Student: What must a binder do when the surface it has to hold is oily in one place and acidic right beside it? That seems to be the problem with this thioredoxin family protein from Stomatobaculum. A loop offers nonpolar side chains that want dry, close-fitting company, while the helix next to it shows acidic and polar groups that want charge or hydrogen bonds.
The target sequence is: MTVEIKQYGAETCAPCVAIRRKLEEWQQAHPTVIYRYLPIEDHQEEAAQKGILSVPTVIAVIDGTEVAREAGYFSLDKMLTRLERYMKMAGEAES
The starting binder, a nanobody, is: QVQLVESGGGLVQAGGSLRLSCAASGSTVSINNNGWYRQAPGKQRELVAAISSSGRTKYADSVKGRFTISRDNAKNTVYLQMNSLKPGDTAVYYCNLWSRLSSGYYMYWGQGTQVTVSS

Co-folded model of the target and the binder:
């Protein structure tokens, strides 16, 4: 099972910095999860093609499938809690 | 609110030129990153040209040397100069831009303008 969190951000975006700090800390506790920070300055085409309309936007991907997307006003903690439950249930099914 | 209006599309013979414009209007707008995209029937939308807030440009390989993106910050307008047009350039052309507002950093799309290149 491959878990990836993609965060789209920008250089002059304070909420993006805050979300990035939380995700970097969370990822340290979940070292098998791939975290990618994607500044729109360097990822304009990818953001456009994926329908990213604002930053910060956080996308969770499991085995190549997008399973969650949050933008604007959202609870990162709730999003990560749901992802942790998904990973635990999927890990139990595999074992 | 930001509104984008594309103009300058139309029918042109192969070898001809068109200049597309994308004018931004609305609240105080900080135009940062801009792009021109195109979508032909049955195909995915593809990047044509992009210009960063610092003025760096990027082009699709298929248009390098023929198309030029530029920006006029005083008019809040982004341009796409299209030279040596080919039938394969036929598509709806869309502009987008990223703008920083007090509430966040947002991307806006225009409605699109048709470019048709006849052989």
């Amino acid at each position: 099972m491959t878990v990836e969190i993609k965060q789209y951000g920008a250089e002059t975006c304070a909420p993006c910095v805050a979300i990035r700090r939380k995700l970097e800390e969370w990822q340290q506790a979940h070292p098998t999860v791939i975290y990618r920070y994607l500044p729109i300055e360097d990822h304009q085409e990818e953001a456009a093609q994926k329908g990213i309309l604002s930053v910060p936007t956080v996308i969770a991907v499991i085995d190549g499938t997008e399973v969650a997307r949050e933008a604007g006003y959202f609870s990162l903690d709730k999003m990560l809690t749901r992802l942790e439950r998904y990973m635990k249930m999927a890990g139990e099914a595999e074992s | 609110q930001v509104q984008l209006v594309e103009s300058g599309g139309g029918l042109v013979q192969a070898g001809g030129s068109l200049r597309l414009s994308c004018a931004a209007s609305g609240s105080t707008v900080s135009i940062n990153n801009n792009g021109w995209y195109r979508q032909a029937p049955g195909k995915q939308r593809e990047l044509v040209a992009a210009i960063s807030s610092s003025g760096r440009t990027k082009y699709a390989d298929s248009v390098k040397g023929r198309f030029t993106i530029s920006r006029d910050n005083a008019k809040n307008t982004v341009y796409l100069q299209m030279n040596s047009l080919k039938p394969g350039d036929t598509a709806v052309y869309y502009c987008n831009l990223w703008s920083r507002l007090s509430s966040g950093y947002y991307m806006y799309w225009g409605q699109g303008t048709q470019v048709t290149v006849s052989s």

Tutor: That is the problem. The oily part is target Ile52, Leu53 and Val55, with Ile40 close by. The polar part is target Glu41, Asp42, Gln44 and Glu45. In the starting model, the binder's third loop (CDR3) covers the oily part: Trp98 lies against Ile40 and the 52 to 55 stretch, while Tyr105 and Met107 pair backbone to backbone with Val55 and Leu53. Framework residues such as Tyr37 and Leu47 meet the helix. Numbers simply count along each chain, not by an antibody scheme. Keep in mind that every structure and every binding result here is a computed prediction; none was measured.

Student: Then the starting design is our first reference. Arg100, in CDR3, hydrogen-bonds to target Thr12. If we make Arg100→Lys, do we lose predicted affinity?

Tutor: No, the predicted affinity is kept, and the reference stays as it is. Lys100 hardly reaches Thr12, so the hydrogen bond is gone. The positive charge remains, but the likelier lesson is that this one bond contributes little.

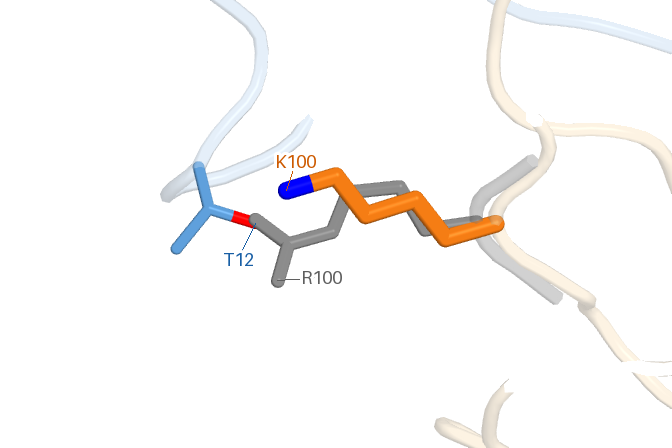
Close-up of Arg100→Lys, with the old side chain in gray, the new one in orange and the target's Thr12 in blue. Only one of the repeated predictions is pictured each time, with dashes for its possible hydrogen bonds; the description keeps to bonds found in a majority of the models.

Student: Next is Asn33, in CDR1, which lies against target Gln44. Is the Asn33→Ile mutant a stronger binder?

Tutor: No, it is predicted to bind about as well, so the reference is unchanged. Ile33 turns to target Ile40 and Glu41 instead, and the backbone of binder Leu47 picks up a hydrogen bond to Glu45. Perhaps one modest contact has simply been traded for another.

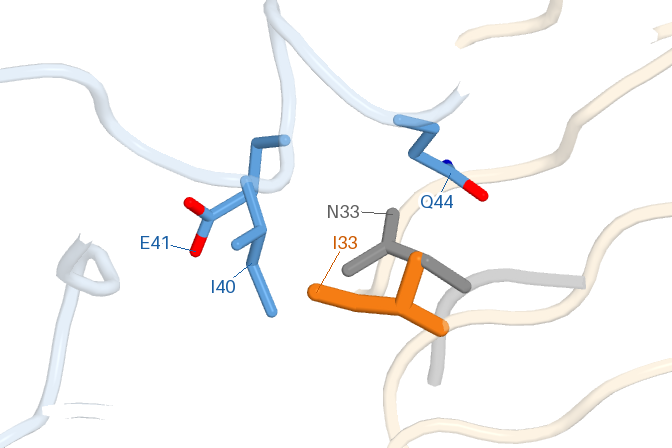
Close-up of Asn33→Ile beside the target's Ile40, Glu41 and Gln44.

Student: Asn96 sits at the start of CDR3 and only grazes target Ala48. With Asn96→Val, is binding to the target tightened or loosened?

Tutor: Loosened, and by a lot, according to the prediction. The reference stands. The model finds no placement for this mutant that can be trusted, so there are no new contacts to read. The old contact was too slight to explain so large a drop, and the cause stays open.

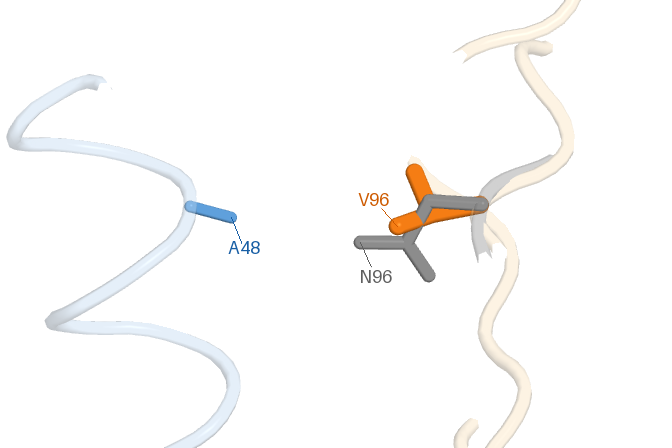
Close-up of Asn96→Val near the target's Ala48, with the mutant laid onto the earlier design's pose.

Student: Met107, late in CDR3, lies against target Ala48 and Leu53, and its backbone pairs with Leu53. Would Met107→Ala be a gain or a loss for binding to the target?

Tutor: A gain, the predictions say, and a plain one, so the mutant becomes the reference. Ala107 keeps the backbone pairing and still touches Leu53, but gives up Ala48. Elsewhere, binder Gln44 now meets target Gln49, and the Leu47 backbone bonds to Glu45. Against that, Asn33 leaves target Gln44, and binder Glu46 comes near Glu45, a like charge. A smaller side chain may suit this spot better.

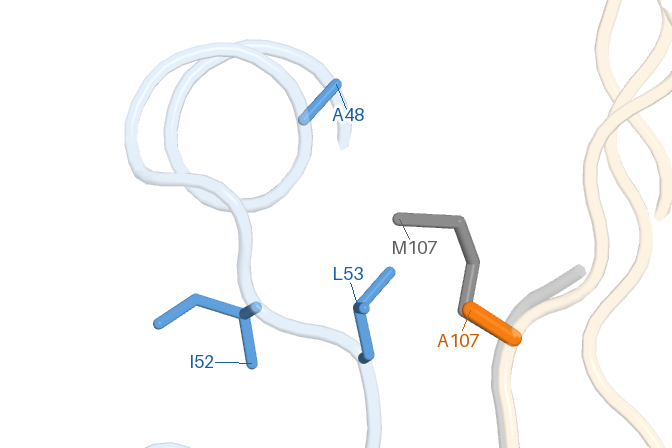
Close-up of Met107→Ala beside the target's Ala48, Ile52 and Leu53.

Student: With Ala107 in place, consider its neighbor Tyr106, which rests on target Ser54. Is Tyr106→Phe expected to increase the affinity of the binder for the target?

Tutor: No; no real change is expected, and the reference remains the Ala107 design. Phe106 rests on Ser54 just as the tyrosine did. The two side chains differ only by a hydroxyl group, so that group probably matters little here.

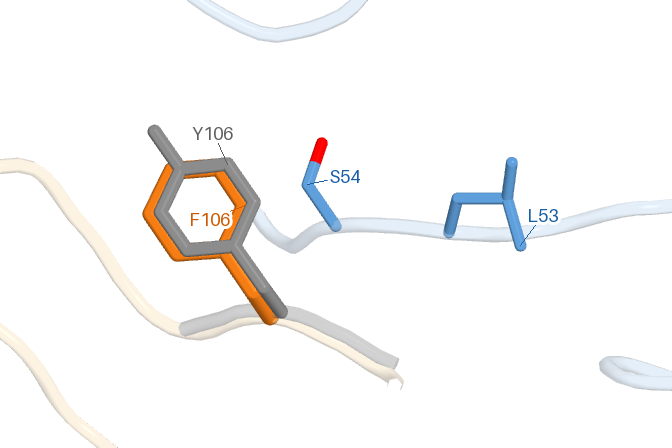
Close-up of Tyr106→Phe beside the target's Leu53 and Ser54.

Student: Asn32, in CDR1, hydrogen-bonds to target Glu41. What's the predicted binding verdict on Asn32→Phe?

Tutor: Unfavorable: far weaker binding is predicted, and the reference is kept. The model offers no dependable pose for the mutant. Phenylalanine's side chain cannot form the hydrogen bond that asparagine made to the acidic Glu41, which may be part of the reason.

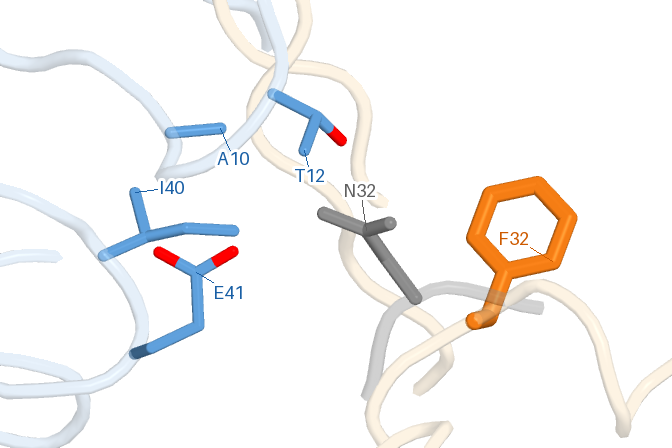
Close-up of Asn32→Phe near the target's Ala10, Thr12, Ile40 and Glu41, with the mutant laid onto the earlier design's pose.

Student: Trp98 is the CDR3 residue that covers target Ile40, Ile52, Leu53, Ser54 and Val55. If we make Trp98→Phe, which is still aromatic, do we lose affinity?

Tutor: Yes, predicted affinity falls, and steeply. The reference does not move. The mutant has no reliable docked position in the model. Phenylalanine is oily and aromatic but smaller than tryptophan, so it may not cover so broad a patch.

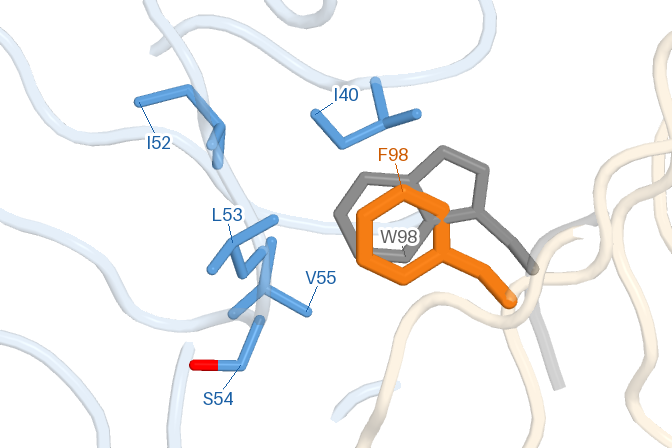
Close-up of Trp98→Phe beside the target's Ile40, Ile52, Leu53, Ser54 and Val55.

Student: Ser52, in CDR2, makes no steady contact with the target. Is the Ser52→Leu mutant a stronger binder?

Tutor: Yes, plainly stronger by prediction, and it becomes the reference, now with Ala107 and Leu52. Leu52 lies against target Glu41, and Arg100 now leans on Thr12. Tyr37 loses its hydrogen bond to the backbone of target Gln44. The likely benefit is the added contact from a larger side chain, where serine had none.

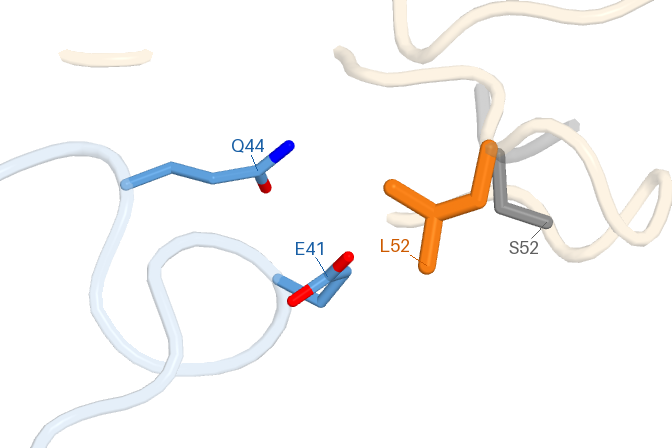
Close-up of Ser52→Leu beside the target's Glu41 and Gln44.

Student: Ser103, in CDR3, also has no steady contact in this reference. With Ser103→Gly, is binding to the target tightened or loosened?

Tutor: Seemingly neither, as far as the predictions go, so the reference is unchanged. Gly103 makes no steady contact either. Removing a small side chain that touches nothing would be expected to cost little.

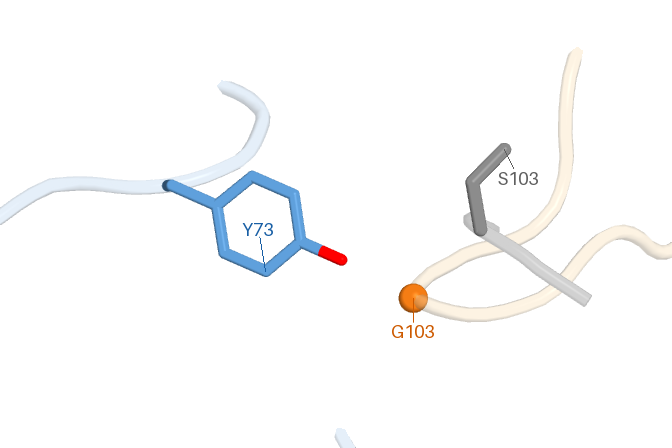
Close-up of Ser103→Gly near the target's Tyr73.

Student: Back to position 52, where Leu52 rests on target Glu41. With so much acid nearby, would Leu52→Lys be a gain or a loss for binding to the target?

Tutor: A loss, in the predictions, so leucine stays in the reference. Lys52 only brushes Glu41 and Asp42. Tyr37 regains its hydrogen bond to the Gln44 backbone, but Lys58 loses its own to the Glu41 backbone. Opposite charge alone does not seem to make up for leucine's closer contact.

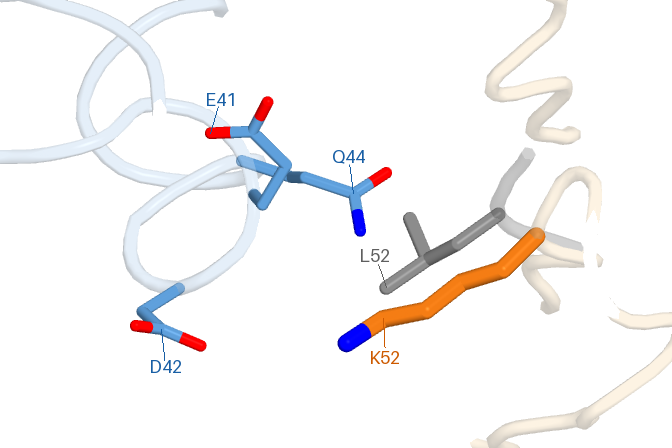
Close-up of Leu52→Lys beside the target's Glu41, Asp42 and Gln44.

Student: What about putting methionine back? Ala107 pairs with the Leu53 backbone and touches its side chain. Is Ala107→Met expected to increase the affinity of the binder for the target now that Leu52 is present?

Tutor: No; a decrease is expected, and the reference keeps Ala107. Met107 retains both contacts with Leu53, and Arg100 gains a hydrogen bond to Thr12, but Trp98 no longer touches Ile52. This agrees with the earlier result at 107. The longer side chain may crowd its surroundings.

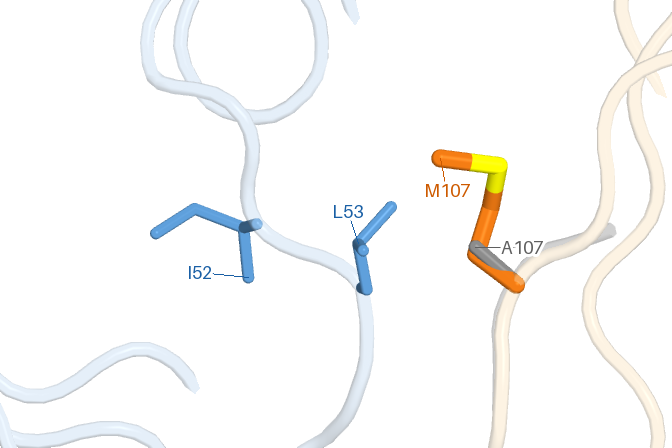
Close-up of Ala107→Met beside the target's Ile52 and Leu53.

Student: Trp98 still covers the same five target residues, from Ile40 to Val55. Suppose we swap its rings for a branched, oily side chain. What's the predicted binding verdict on Trp98→Ile?

Tutor: Unfavorable: much weaker binding is predicted, and the reference holds. Once more the model has no pose worth relying on. Isoleucine is nonpolar, like much of the patch, but it is far smaller than tryptophan, so oiliness alone is probably not enough.

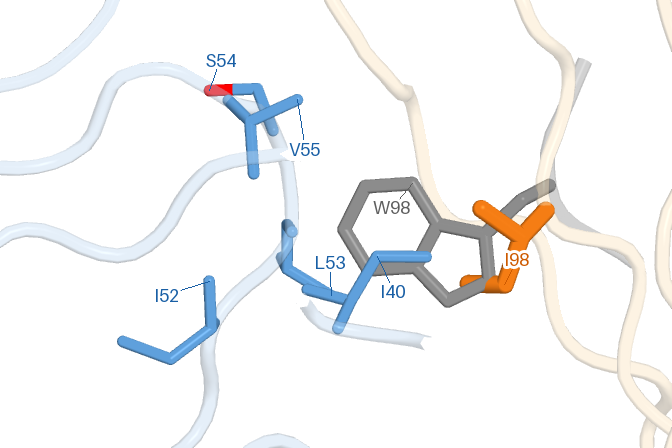
Close-up of Trp98→Ile near the target's Ile40, Ile52, Leu53, Ser54 and Val55, with the mutant laid onto the earlier design's pose.

Student: Methionine is longer and more flexible. If we make Trp98→Met, giving up the same broad contact, do we lose affinity?

Tutor: Yes, the predicted affinity drops sharply, and Trp98 stays in the reference. Here too, the docked arrangement is too uncertain to interpret. Phenylalanine, isoleucine and methionine are all oily and all smaller than tryptophan, so tryptophan's size looks like the common thread.

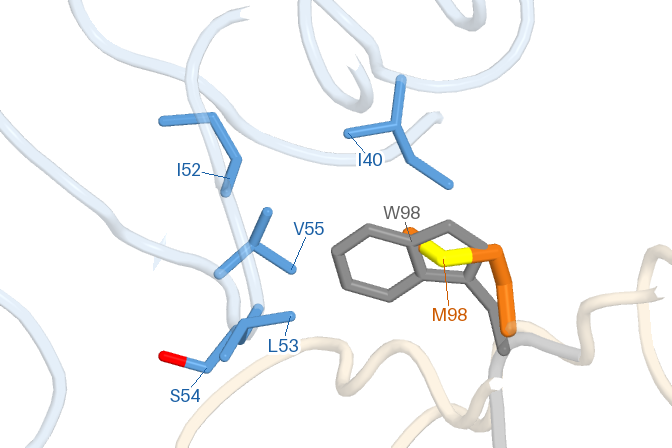
Close-up of Trp98→Met near the target's Ile40, Ile52, Leu53, Ser54 and Val55, with the mutant laid onto the earlier design's pose.

Student: Lys58, in CDR2, uses its side chain to hydrogen-bond to the backbone of target Glu41 and to Gln44. Is the Lys58→Phe mutant a stronger binder?

Tutor: No, it's a weaker binder in the predictions, and the reference is unchanged. Phe58 barely meets Glu41 and Gln44. Three contacts appear elsewhere: Tyr37 to the Gln44 backbone, Arg100 to Thr12, and Tyr105 against Ile40. They do not seem to compensate for the hydrogen bonds that a phenylalanine side chain cannot make.

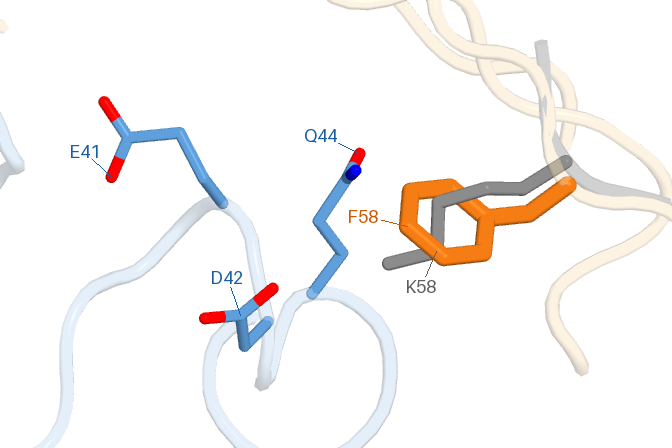
Close-up of Lys58→Phe beside the target's Glu41, Asp42 and Gln44.

Student: In this reference Asn33 hydrogen-bonds to target Glu41. With Asn33→Arg, is binding to the target tightened or loosened?

Tutor: Loosened, and severely, by prediction. The reference keeps Asn33. Arg33 lies against Glu41 and Gln44, but the hydrogen bond is no longer seen. A positive charge beside an acidic residue sounds helpful, and the contacts do not explain why the loss is so large.

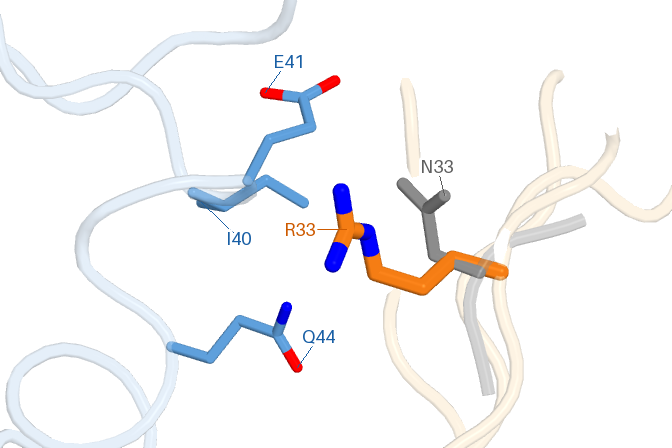
Close-up of Asn33→Arg beside the target's Ile40, Glu41 and Gln44.

Student: Arg56, in CDR2, forms a salt bridge with target Asp42. Would Arg56→His be a gain or a loss for binding to the target?

Tutor: A loss, the predictions suggest, so Arg56 remains in the reference. His56 has no steady contact with the target, though Arg100 gains a hydrogen bond to Thr12. Histidine is shorter and mostly uncharged at neutral pH, so losing the charge pairing with Asp42 is a likely cause.

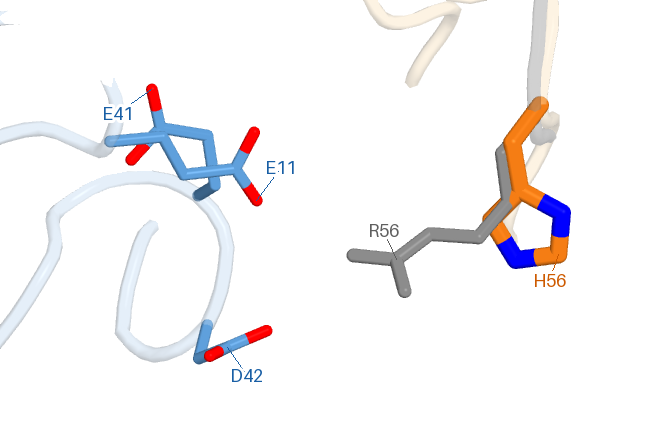
Close-up of Arg56→His near the target's Glu11, Glu41 and Asp42.

Student: Gly104, in CDR3, has no steady contact with the target. Is Gly104→Ile expected to increase the affinity of the binder for the target?

Tutor: Yes, a plain increase is expected, and this mutant becomes the reference. Ile104 lies against target Gly72 and Tyr73. Next to it, Ser103 now touches Pro15 and hydrogen-bonds to Tyr73, and Tyr105 bonds to the Thr12 backbone. In exchange, Arg100 lets go of Thr12 and Tyr105 leaves Ala10. The likely gain is nonpolar contact that glycine, with no side chain, could not provide.

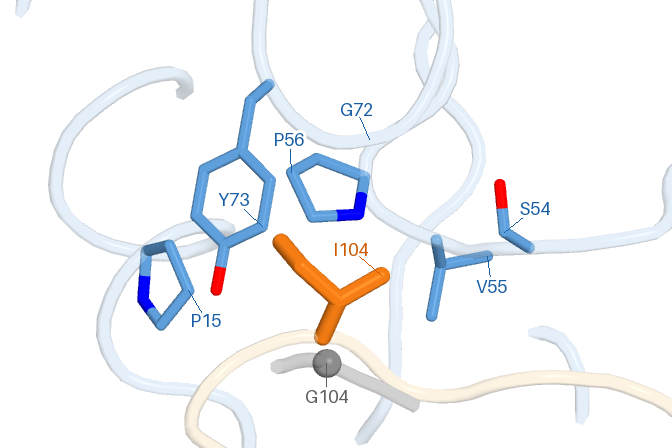
Close-up of Gly104→Ile beside the target's Pro15, Ser54, Val55, Pro56, Gly72 and Tyr73.

Student: So where does that leave us?

Tutor: That was the last mutant, so this reference is the best design overall. It carries Met107→Ala, Ser52→Leu and Gly104→Ile, and it is predicted to bind far better than the start.
The final sequence is: QVQLVESGGGLVQAGGSLRLSCAASGSTVSINNNGWYRQAPGKQRELVAAILSSGRTKYADSVKGRFTISRDNAKNTVYLQMNSLKPGDTAVYYCNLWSRLSSIYYAYWGQGTQVTVSS

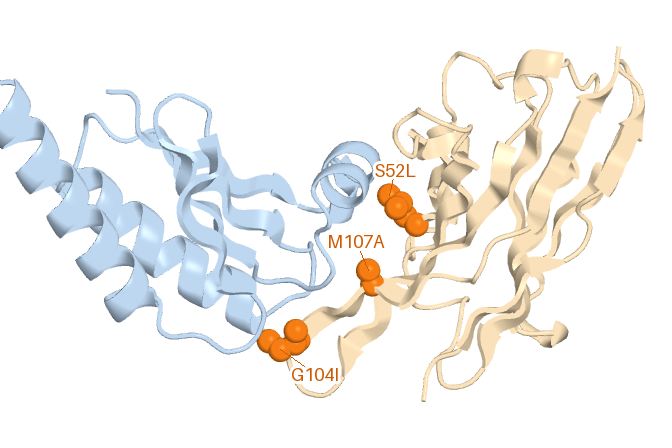
The whole final complex, with the target in pale blue, the binder in pale orange and the side chains that differ from the start as orange spheres.

Student: What, then, does this target want from a binder?

Tutor: For the oily patch, the predictions favor tryptophan at 98; all three smaller oily replacements fared far worse. At 107 they favor alanine over methionine, in two different backgrounds, with the backbone pairing to Leu53 kept throughout. At 104, isoleucine reaches Gly72 and Tyr73, though no other side chain was tried in glycine's place.

Student: And for the acidic helix?

Tutor: They favor hydrogen-bonding or charged side chains where these make definite contacts: Asn32 with Glu41, Lys58 with the Glu41 backbone and Gln44, and Arg56 with Asp42. Position 52 is different, since leucine is favored there over both serine and lysine. So avoid adding positive charge just because acid is near: Lys52 was worse and Arg33 far worse. Avoid valine at 96 too, though the reason is unclear.

Student: Where is there freedom?

Tutor: Arg100→Lys, Asn33→Ile and Tyr106→Phe made little predicted difference in the references where they were tried. So did Ser103→Gly, but that was before Ile104 arrived and Ser103 gained contacts, so it may matter more now. Overall, the predictions favor a large aromatic side chain over the oily loop, a small one at 107, and well-placed polar partners along the helix.